The target is a cupin domain-containing protein from Amycolatopsis.

Target sequence: MSLVTLSEAPAIDNNNGFVFRPLAVPSRGSTELAIWQLEVAPGAKSERHTVSKEEVFLLRAGSISIEVGDEAHSPAVGDAVILPPETPLLLSNPGDEPAVLTVCTSRGIEGKLNGMVIAPPWAQ

Starting minibinder sequence: QNQLERYLSQLQYIEQQMKKLQEKMKEKKEKGEEEDKELEAQMNMLMIAYQFYQNKADEALKELQKQ

Here is the predicted structure of the unmutated complex.
């Protein structure tokens, strides 16, 4: 299956202002990559955590603050932020509008927080 | 069959983490400590992941039963 559509992607809502929509993930036909859309509500802030593999965040709409280690970034629409593995990440939307991102990583990525390791549902 | 085993392993791990978090939250409540929003966010994420993998395990089991 070569075409995956966003309209058919299930929404996974974390009930903290983050909605994940799997796109090119293994359950939908990818073999090496995991790619999803991420929507971040105004004022939403993620937990500070690490991931086991490189992630790339592409800002598609709105504004977002992305902390990579000790560095805070405010990308413009169209920019990309590279998160190396095992590097602290915190996402926050300080603006008044939803932020929309495309997130790209490798199959098998795991998130780690306070010793807890989870294979995220939106990457499966 | 390997898919089902992976989903079941994830569920078992998530259940163990949820139990640990529940005990931590219970201990804080018994000591009269303030609500910990970080722990609540972690529990919420675990419940979402549990639902996802539970549904996947059910789907995989139904597929095996068709054989």
């Amino acid at each position: 299956m070569s075409l995956v559509t966003l309209s058919e992607a299930p929404a996974i809502d974390n009930n903290n202002g983050f909605v994940f929509r799997p796109l090119a993930v293994p359950s939908r036909g990818s073999t090496e990559l995991a790619i999803w859309q991420l929507e971040v509500a105004p004022g939403a802030k993620s937990e500070r955590h690490t991931v086991s593999k490189e992630e790339v965040f592409l800002l598609r709409a709105g504004s977002i603050s992305i902390e990579v280690g000790d560095e805070a970034h405010s990308p413009a629409v169209g920019d990309a932020v590279i998160l190396p593995p095992e590097t602290p990440l915190l996402l926050s939307n300080p603006g008044d509008e939803p932020a929309v991102l495309t997130v790209c990583t490798s199959r098998g990525i795991e998130g780690k927080l306070n010793g807890m390791v989870i294979a995220p549902p939106w990457a499966q | 069959q390997n898919q089902l085993e992976r989903y079941l392993s994830q569920l078992q791990y998530i259940e163990q983490q949820m139990k640990k978090l529940q005990e931590k939250m219970k201990e804080k409540k018994e000591k009269g400590e303030e609500e910990d929003k970080e722990l609540e966010a972690q529990m919420n994420m675990l419940m979402i992941a549990y639902q996802f993998y539970q549904n996947k395990a059910d789907e995989a089991l139904k597929e095996l039963q068709k054989q």

All structures and binding effects here are computed, and confirming them would take experiments.

## Variant 1: E38Q/I48Q

Glu38 and Ile48, both on the binder's second helix, become glutamine. The starting design cannot be placed reliably on the target, so their contacts are unknown. The variant comes out behind in the prediction. Its placement is also uncertain, and we cannot separate the loss of a charge from the loss of a hydrophobic side chain.

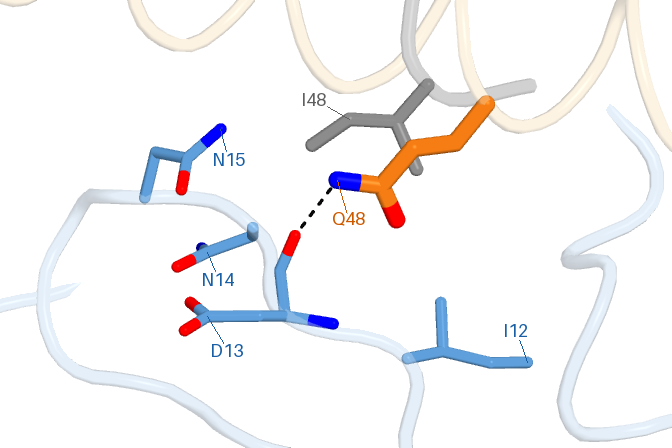
The I48Q swap, with the old side chain in gray, the new one in orange, and target residues Ile12, Asp13, Asn14 and Asn15 in blue. In every panel, a dashed line is a polar contact in that particular model; a bond that most other predictions lack is treated as absent in the text.

## Variant 2: Y53R

Further along the second helix, binder Tyr53, with no assignable partners, trades its ring for a flexible, positively charged arginine. By the score, this is inferior to the start. No dependable binding mode emerges to tell us why.

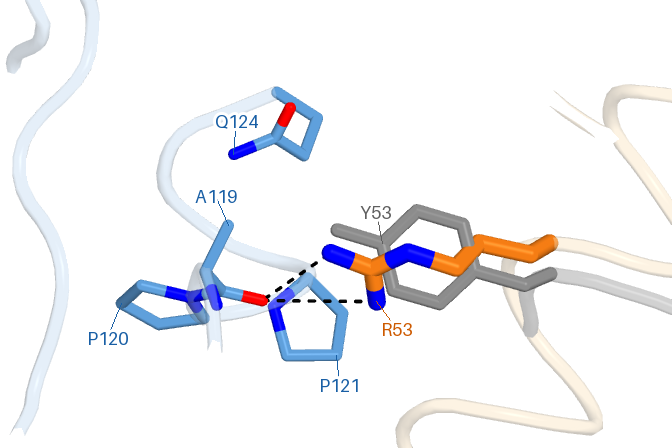
The Y53R swap with target Ala119, Pro120, Pro121 and Gln124.

## Variant 3: E38D

This swap shortens binder Glu38, its contacts still unknown, by a methylene while keeping the charge. The prediction is essentially unchanged, and the start remains the running best. The docking is still unresolved, so we learn little about the length of this acid.

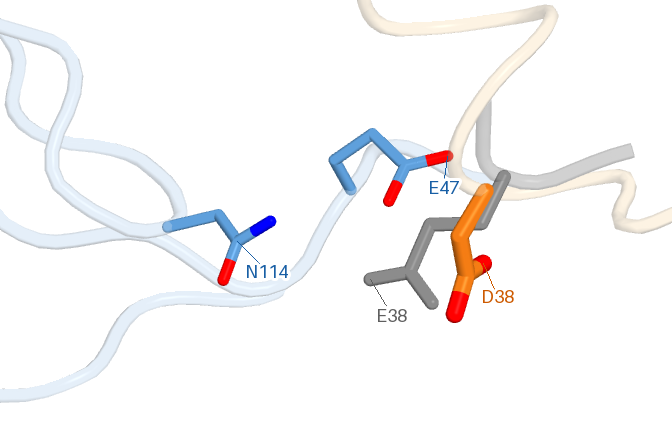
The E38D swap with target Glu47 and Asn114.

## Variant 4: L46W

Binder Leu46, on the second helix and without defined contacts, becomes a much bulkier tryptophan. The swap is predicted to destabilize the complex. The indole may be hard to accommodate, but without a trustworthy placement that is a guess.

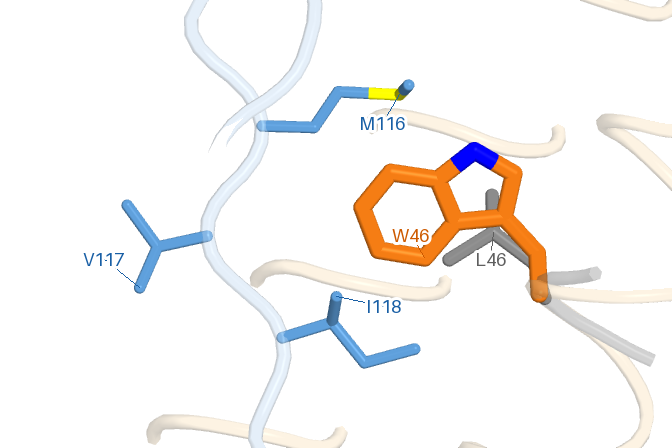
The L46W swap with target Met116, Val117 and Ile118.

## Variant 5: Y13F/N44V

Tyr13 on the binder's first helix loses its hydroxyl, and Asn44 on the second becomes a nonpolar valine. Neither has known partners in the starting design. The pair falls behind in the prediction. The binder's position remains uncertain, and either swap could be responsible.

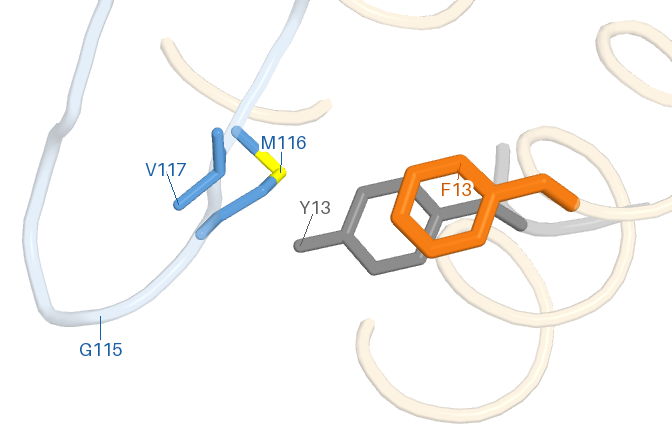
The Y13F swap with target Gly115, Met116 and Val117.

## Variant 6: Y13I

Binder Tyr13, with no established contacts, now changes alone to a smaller, branched isoleucine. This variant is superior by the score and becomes the running best. The binder now has a placement we can interpret, yet Ile13 makes no consistent contact with the target. The benefit may be indirect, perhaps from removing an awkward ring or altering how the binder's helices pack.

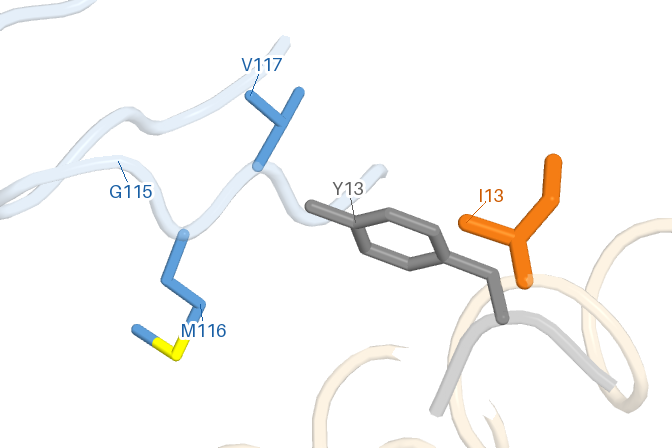
The Y13I swap with target Gly115, Met116 and Val117.

## Variant 7: I48H/A49V

With Y13I carried forward, binder Ile48 lies against target Asn14, and binder Ala49 against target Pro121. These second-helix neighbors become histidine and valine, respectively. The result comes out far behind in the prediction, and the binder no longer docks reliably. A polar ring at 48 or added bulk at 49 could spoil a close fit, but their effects are not separated.

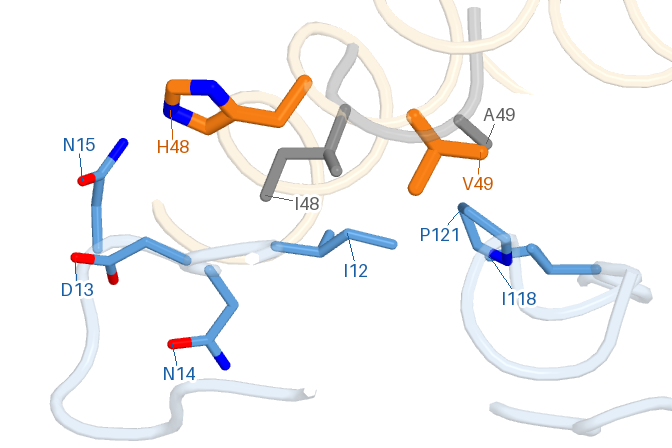
The I48H/A49V swaps with target Ile12, Asp13, Asn14, Asn15, Ile118 and Pro121.

## Variant 8: F52W

Phe52, on the binder's second helix, rests against target Pro121 and Gln124. Enlarging it to tryptophan is predicted to destabilize the complex. The indole keeps target Pro121 and reaches Ile12 but gives up Gln124, suggesting that the larger ring sits differently and its new contact does not compensate.

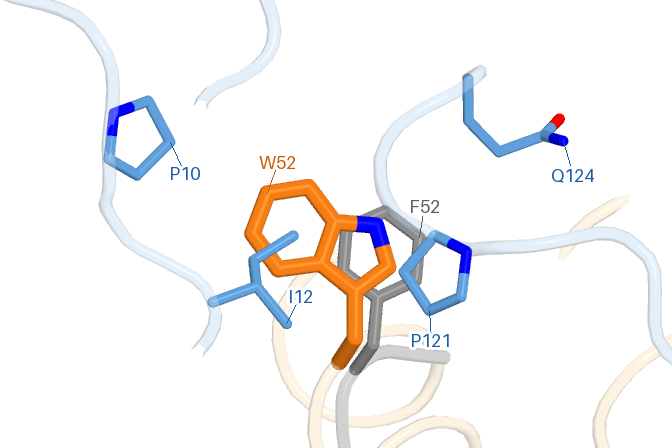
The F52W swap with target Pro10, Ile12, Pro121 and Gln124.

## Variant 9: R6W/Q16R

On the binder's first helix, Arg6 becomes tryptophan and Gln16 becomes arginine. Arg6 hydrogen-bonds to target Gln124, while Gln16 has no regular partner on the target. The pair comes out ahead in the prediction, and both swaps join the running best.

Trp6 lies against target Ala119 and Gln124, whereas binder Arg16 still makes no lasting contact. A broad ring may bury this loop surface better than a mobile arginine does, although neither swap is tested alone.

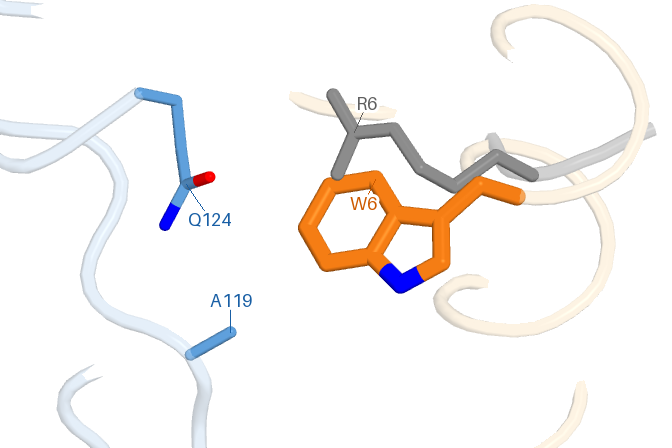
The R6W swap with target Ala119 and Gln124.

## Variant 10: N44S

Binder Asn44, which hydrogen-bonds to the backbone of target Asn14, is shortened to serine. The variant is inferior to the running best by the score. Ser44 only grazes Asn14, so its hydroxyl probably falls short of the backbone that the amide reaches.

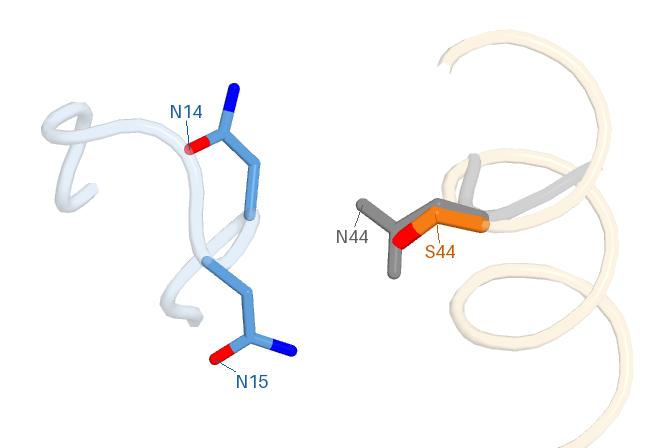
The N44S swap with target Asn14 and Asn15.

## Variant 11: W6Q/I48Y

Glutamine replaces binder Trp6, which covers target Ala119 and Gln124, and tyrosine replaces binder Ile48, which touches target Asn14. Together they are predicted to destabilize the complex severely. The binder loses its defined placement. Lost ring packing at 6 and crowding at 48 are both plausible causes.

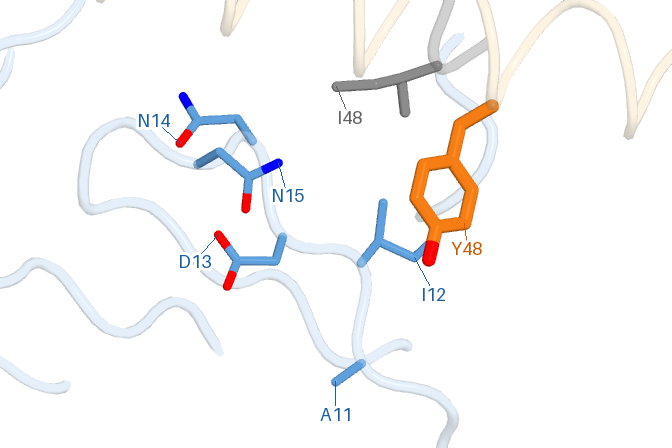
The I48Y swap with target Ala11, Ile12, Asp13, Asn14 and Asn15.

## Variant 12: N44E

Here binder Asn44, bonded to the backbone of target Asn14, becomes a longer, negatively charged glutamate. The prediction puts this variant behind. Glu44 hydrogen-bonds to target Asn15 instead. That bond apparently does not replace the original, perhaps because a carboxylate is costlier to pull out of water and cannot donate a hydrogen bond as an amide can.

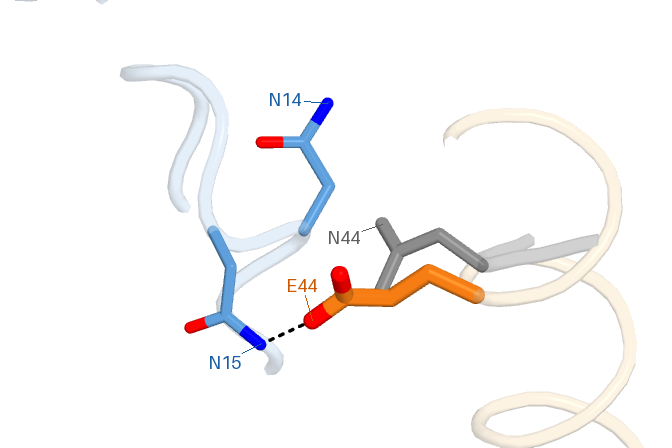
The N44E swap with target Asn14 and Asn15.

## Variant 13: N44V/A49V

Valine replaces both binder Asn44, the partner of the target's Asn14 backbone, and binder Ala49, which in the running best touches target Ile118 and Pro121. By the score, the variant is far inferior.

Val44 has no persistent target contact, while Val49 keeps alanine's partners. Elsewhere, binder Glu38 loses its hydrogen bond to target Asn114, and binder Ala41 and Met45 come away from target Glu47 and Ile118, respectively. A missing polar anchor, extra bulk at 49, or both may be shifting the second helix.

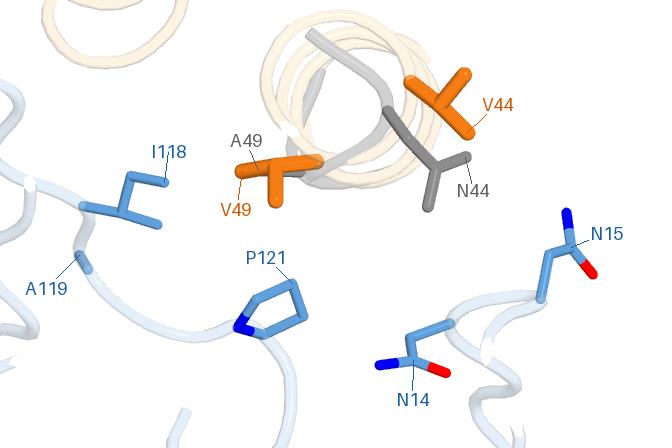
The N44V/A49V swaps with target Asn14, Asn15, Ile118, Ala119 and Pro121.

## Variant 14: F52Y

This swap adds just a hydroxyl to binder Phe52, the ring against target Pro121 and Gln124. It comes out behind in the prediction. Like tryptophan, tyrosine contacts target Ile12 and Pro121 and loses Gln124, so even a small extension seems to change how the ring sits.

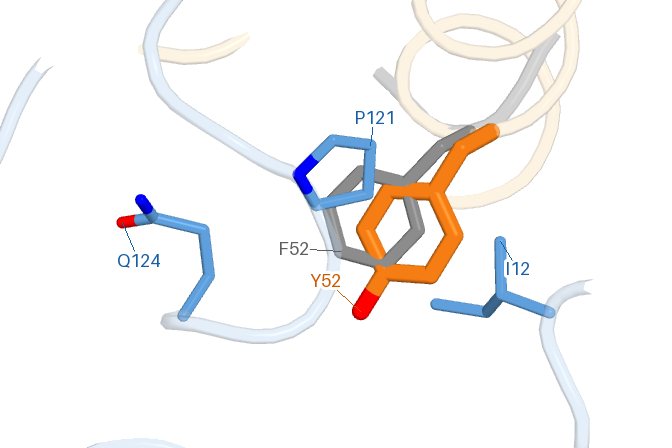
The F52Y swap with target Ile12, Pro121 and Gln124.

## Variant 15: L46N/F52M

Binder Leu46, nestled against Met116 and Ile118 on a target strand, becomes asparagine. Binder Phe52, against target Pro121 and Gln124, becomes methionine. A large destabilization of the complex is predicted.

Asn46 only brushes target Ile118, and Met52 touches target Ile12 and Pro121. New packing of binder Leu21 on target Met116, and of binder Tyr53 on target Pro121, does not rescue the variant. A polar amide probably suits that hydrophobic strand poorly, though losing the ring at 52 may contribute too.

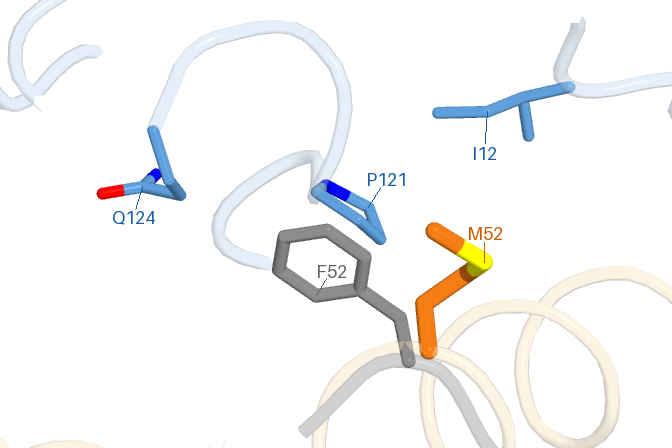
The F52M swap with target Ile12, Pro121 and Gln124.

## Variant 16: Q42M

Gln42, on the binder's second helix, sits against target Leu113 and Met116 and is swapped for methionine. This is predicted to stabilize the complex, and the swap enters the running best.

Met42 keeps those partners and adds target Asn114, while binder Glu38 gains packing on target Leu113. Methionine has much the same reach as glutamine without the polar amide, which likely makes it a better match for these hydrophobic strand residues.

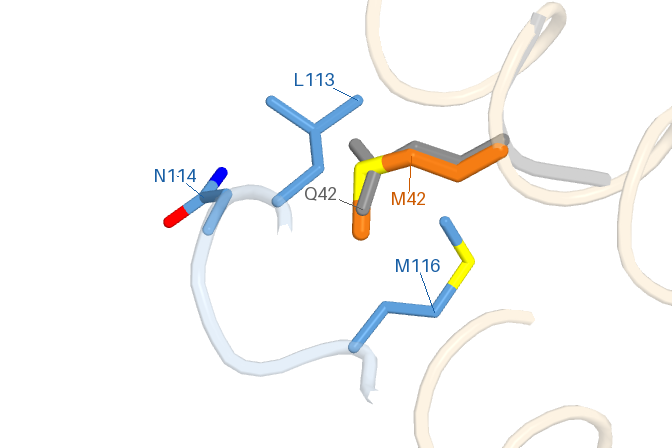
The Q42M swap with target Leu113, Asn114 and Met116.

## Variant 17: E38I

Binder Glu38 touches target Leu113 and hydrogen-bonds to Asn114, but also lies near the like charge of target Glu47. Swapping it for isoleucine leaves the prediction about level, so the running best keeps glutamate.

Ile38 only skims target Glu47 and Asn114, while binder Met45 gains contact with target Met116, and binder Ala49 with target Ile118. Relief of repulsion and this added packing may roughly offset the glutamate's lost interactions.

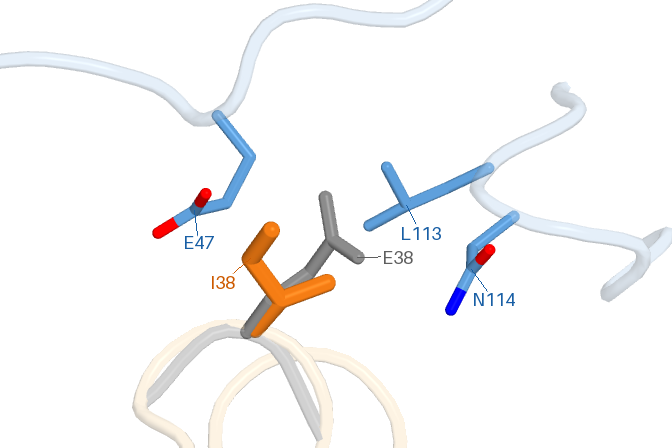
The E38I swap with target Glu47, Leu113 and Asn114.

## Variant 18: Y53T

Threonine replaces binder Tyr53, which hydrogen-bonds to the backbone of target Ala119 and both bonds to and leans on target Gln124. The variant lands far behind in the prediction, with no reliable binding mode. Threonine also has a hydroxyl, but presumably holds it too close to the helix to reach this loop, and it offers no ring for packing.

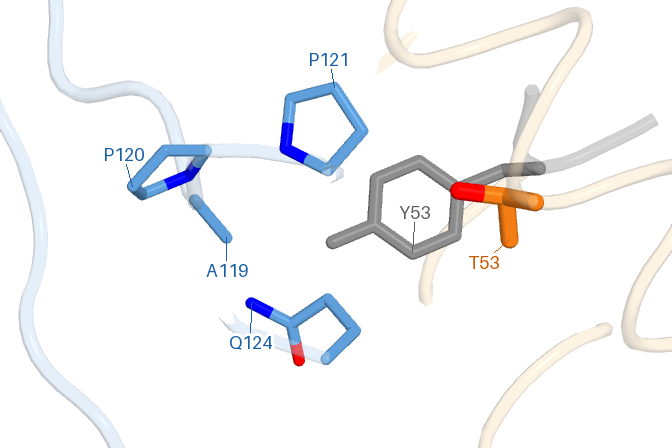
The Y53T swap with target Ala119, Pro120, Pro121 and Gln124.

## Variant 19: F52W

Tryptophan replaces binder Phe52 again, now with Met42 in the binder. The phenylalanine still rests on target Pro121 and Gln124. The swap is inferior by the score. Trp52 once more keeps target Pro121 and exchanges Gln124 for Ile12, suggesting that the change at 42 leaves this site's preference intact.

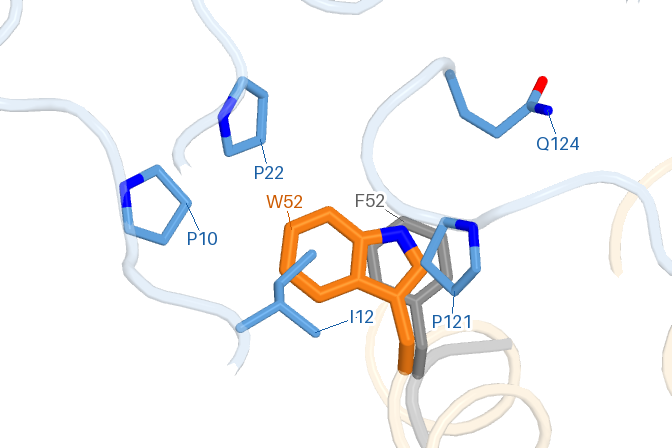
The F52W swap with target Pro10, Ile12, Pro22, Pro121 and Gln124.

## The resulting design

The overall best is variant 16, which carries R6W/Y13I/Q16R/Q42M. It comes out far ahead of the start in the prediction, and its interface is modelled with confidence.

Final sequence: QNQLEWYLSQLQIIERQMKKLQEKMKEKKEKGEEEDKELEAMMNMLMIAYQFYQNKADEALKELQKQ

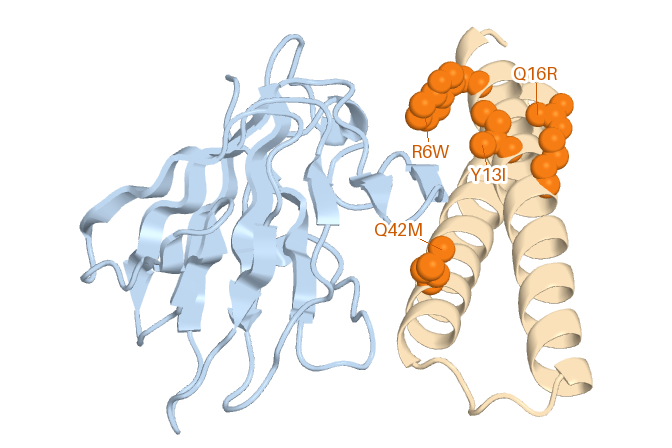
The whole final complex, with the target in pale blue, the binder in pale orange, and side chains that differ from the start as orange spheres.

## What this target wants

The predictions favor a helix that lays hydrophobic side chains along target Leu113, Met116 and Ile118. Binder Met42, Met45 and Leu46 do this, with Met45 also reaching target Trp122. Methionine over glutamine at 42 is the cleanest evidence for keeping this patch nonpolar.

Along the target loop from Ala119 to Gln124, they favor aromatic binder residues: tyrosine at 53 for its reach and hydrogen bonds, phenylalanine at 52, and probably tryptophan at 6, whose gain comes together with Arg16. At target Asn14, the preferred design offers Asn44 to the backbone, with Ile48 packed alongside. Binder Gln17 bonds to the backbone of target Val117 and binder Ala41 touches target Glu47, though neither is varied. Binder position 38 appears tolerant, and isoleucine is favored over tyrosine at 13 despite making no steady contact.

The predictions argue against enlarging binder Phe52, replacing Tyr53 with threonine or arginine, and exchanging Asn44 for serine or glutamate. They also disfavor a polar residue at 46, a ring at 48 and extra bulk at 49, though those warnings rest on paired swaps.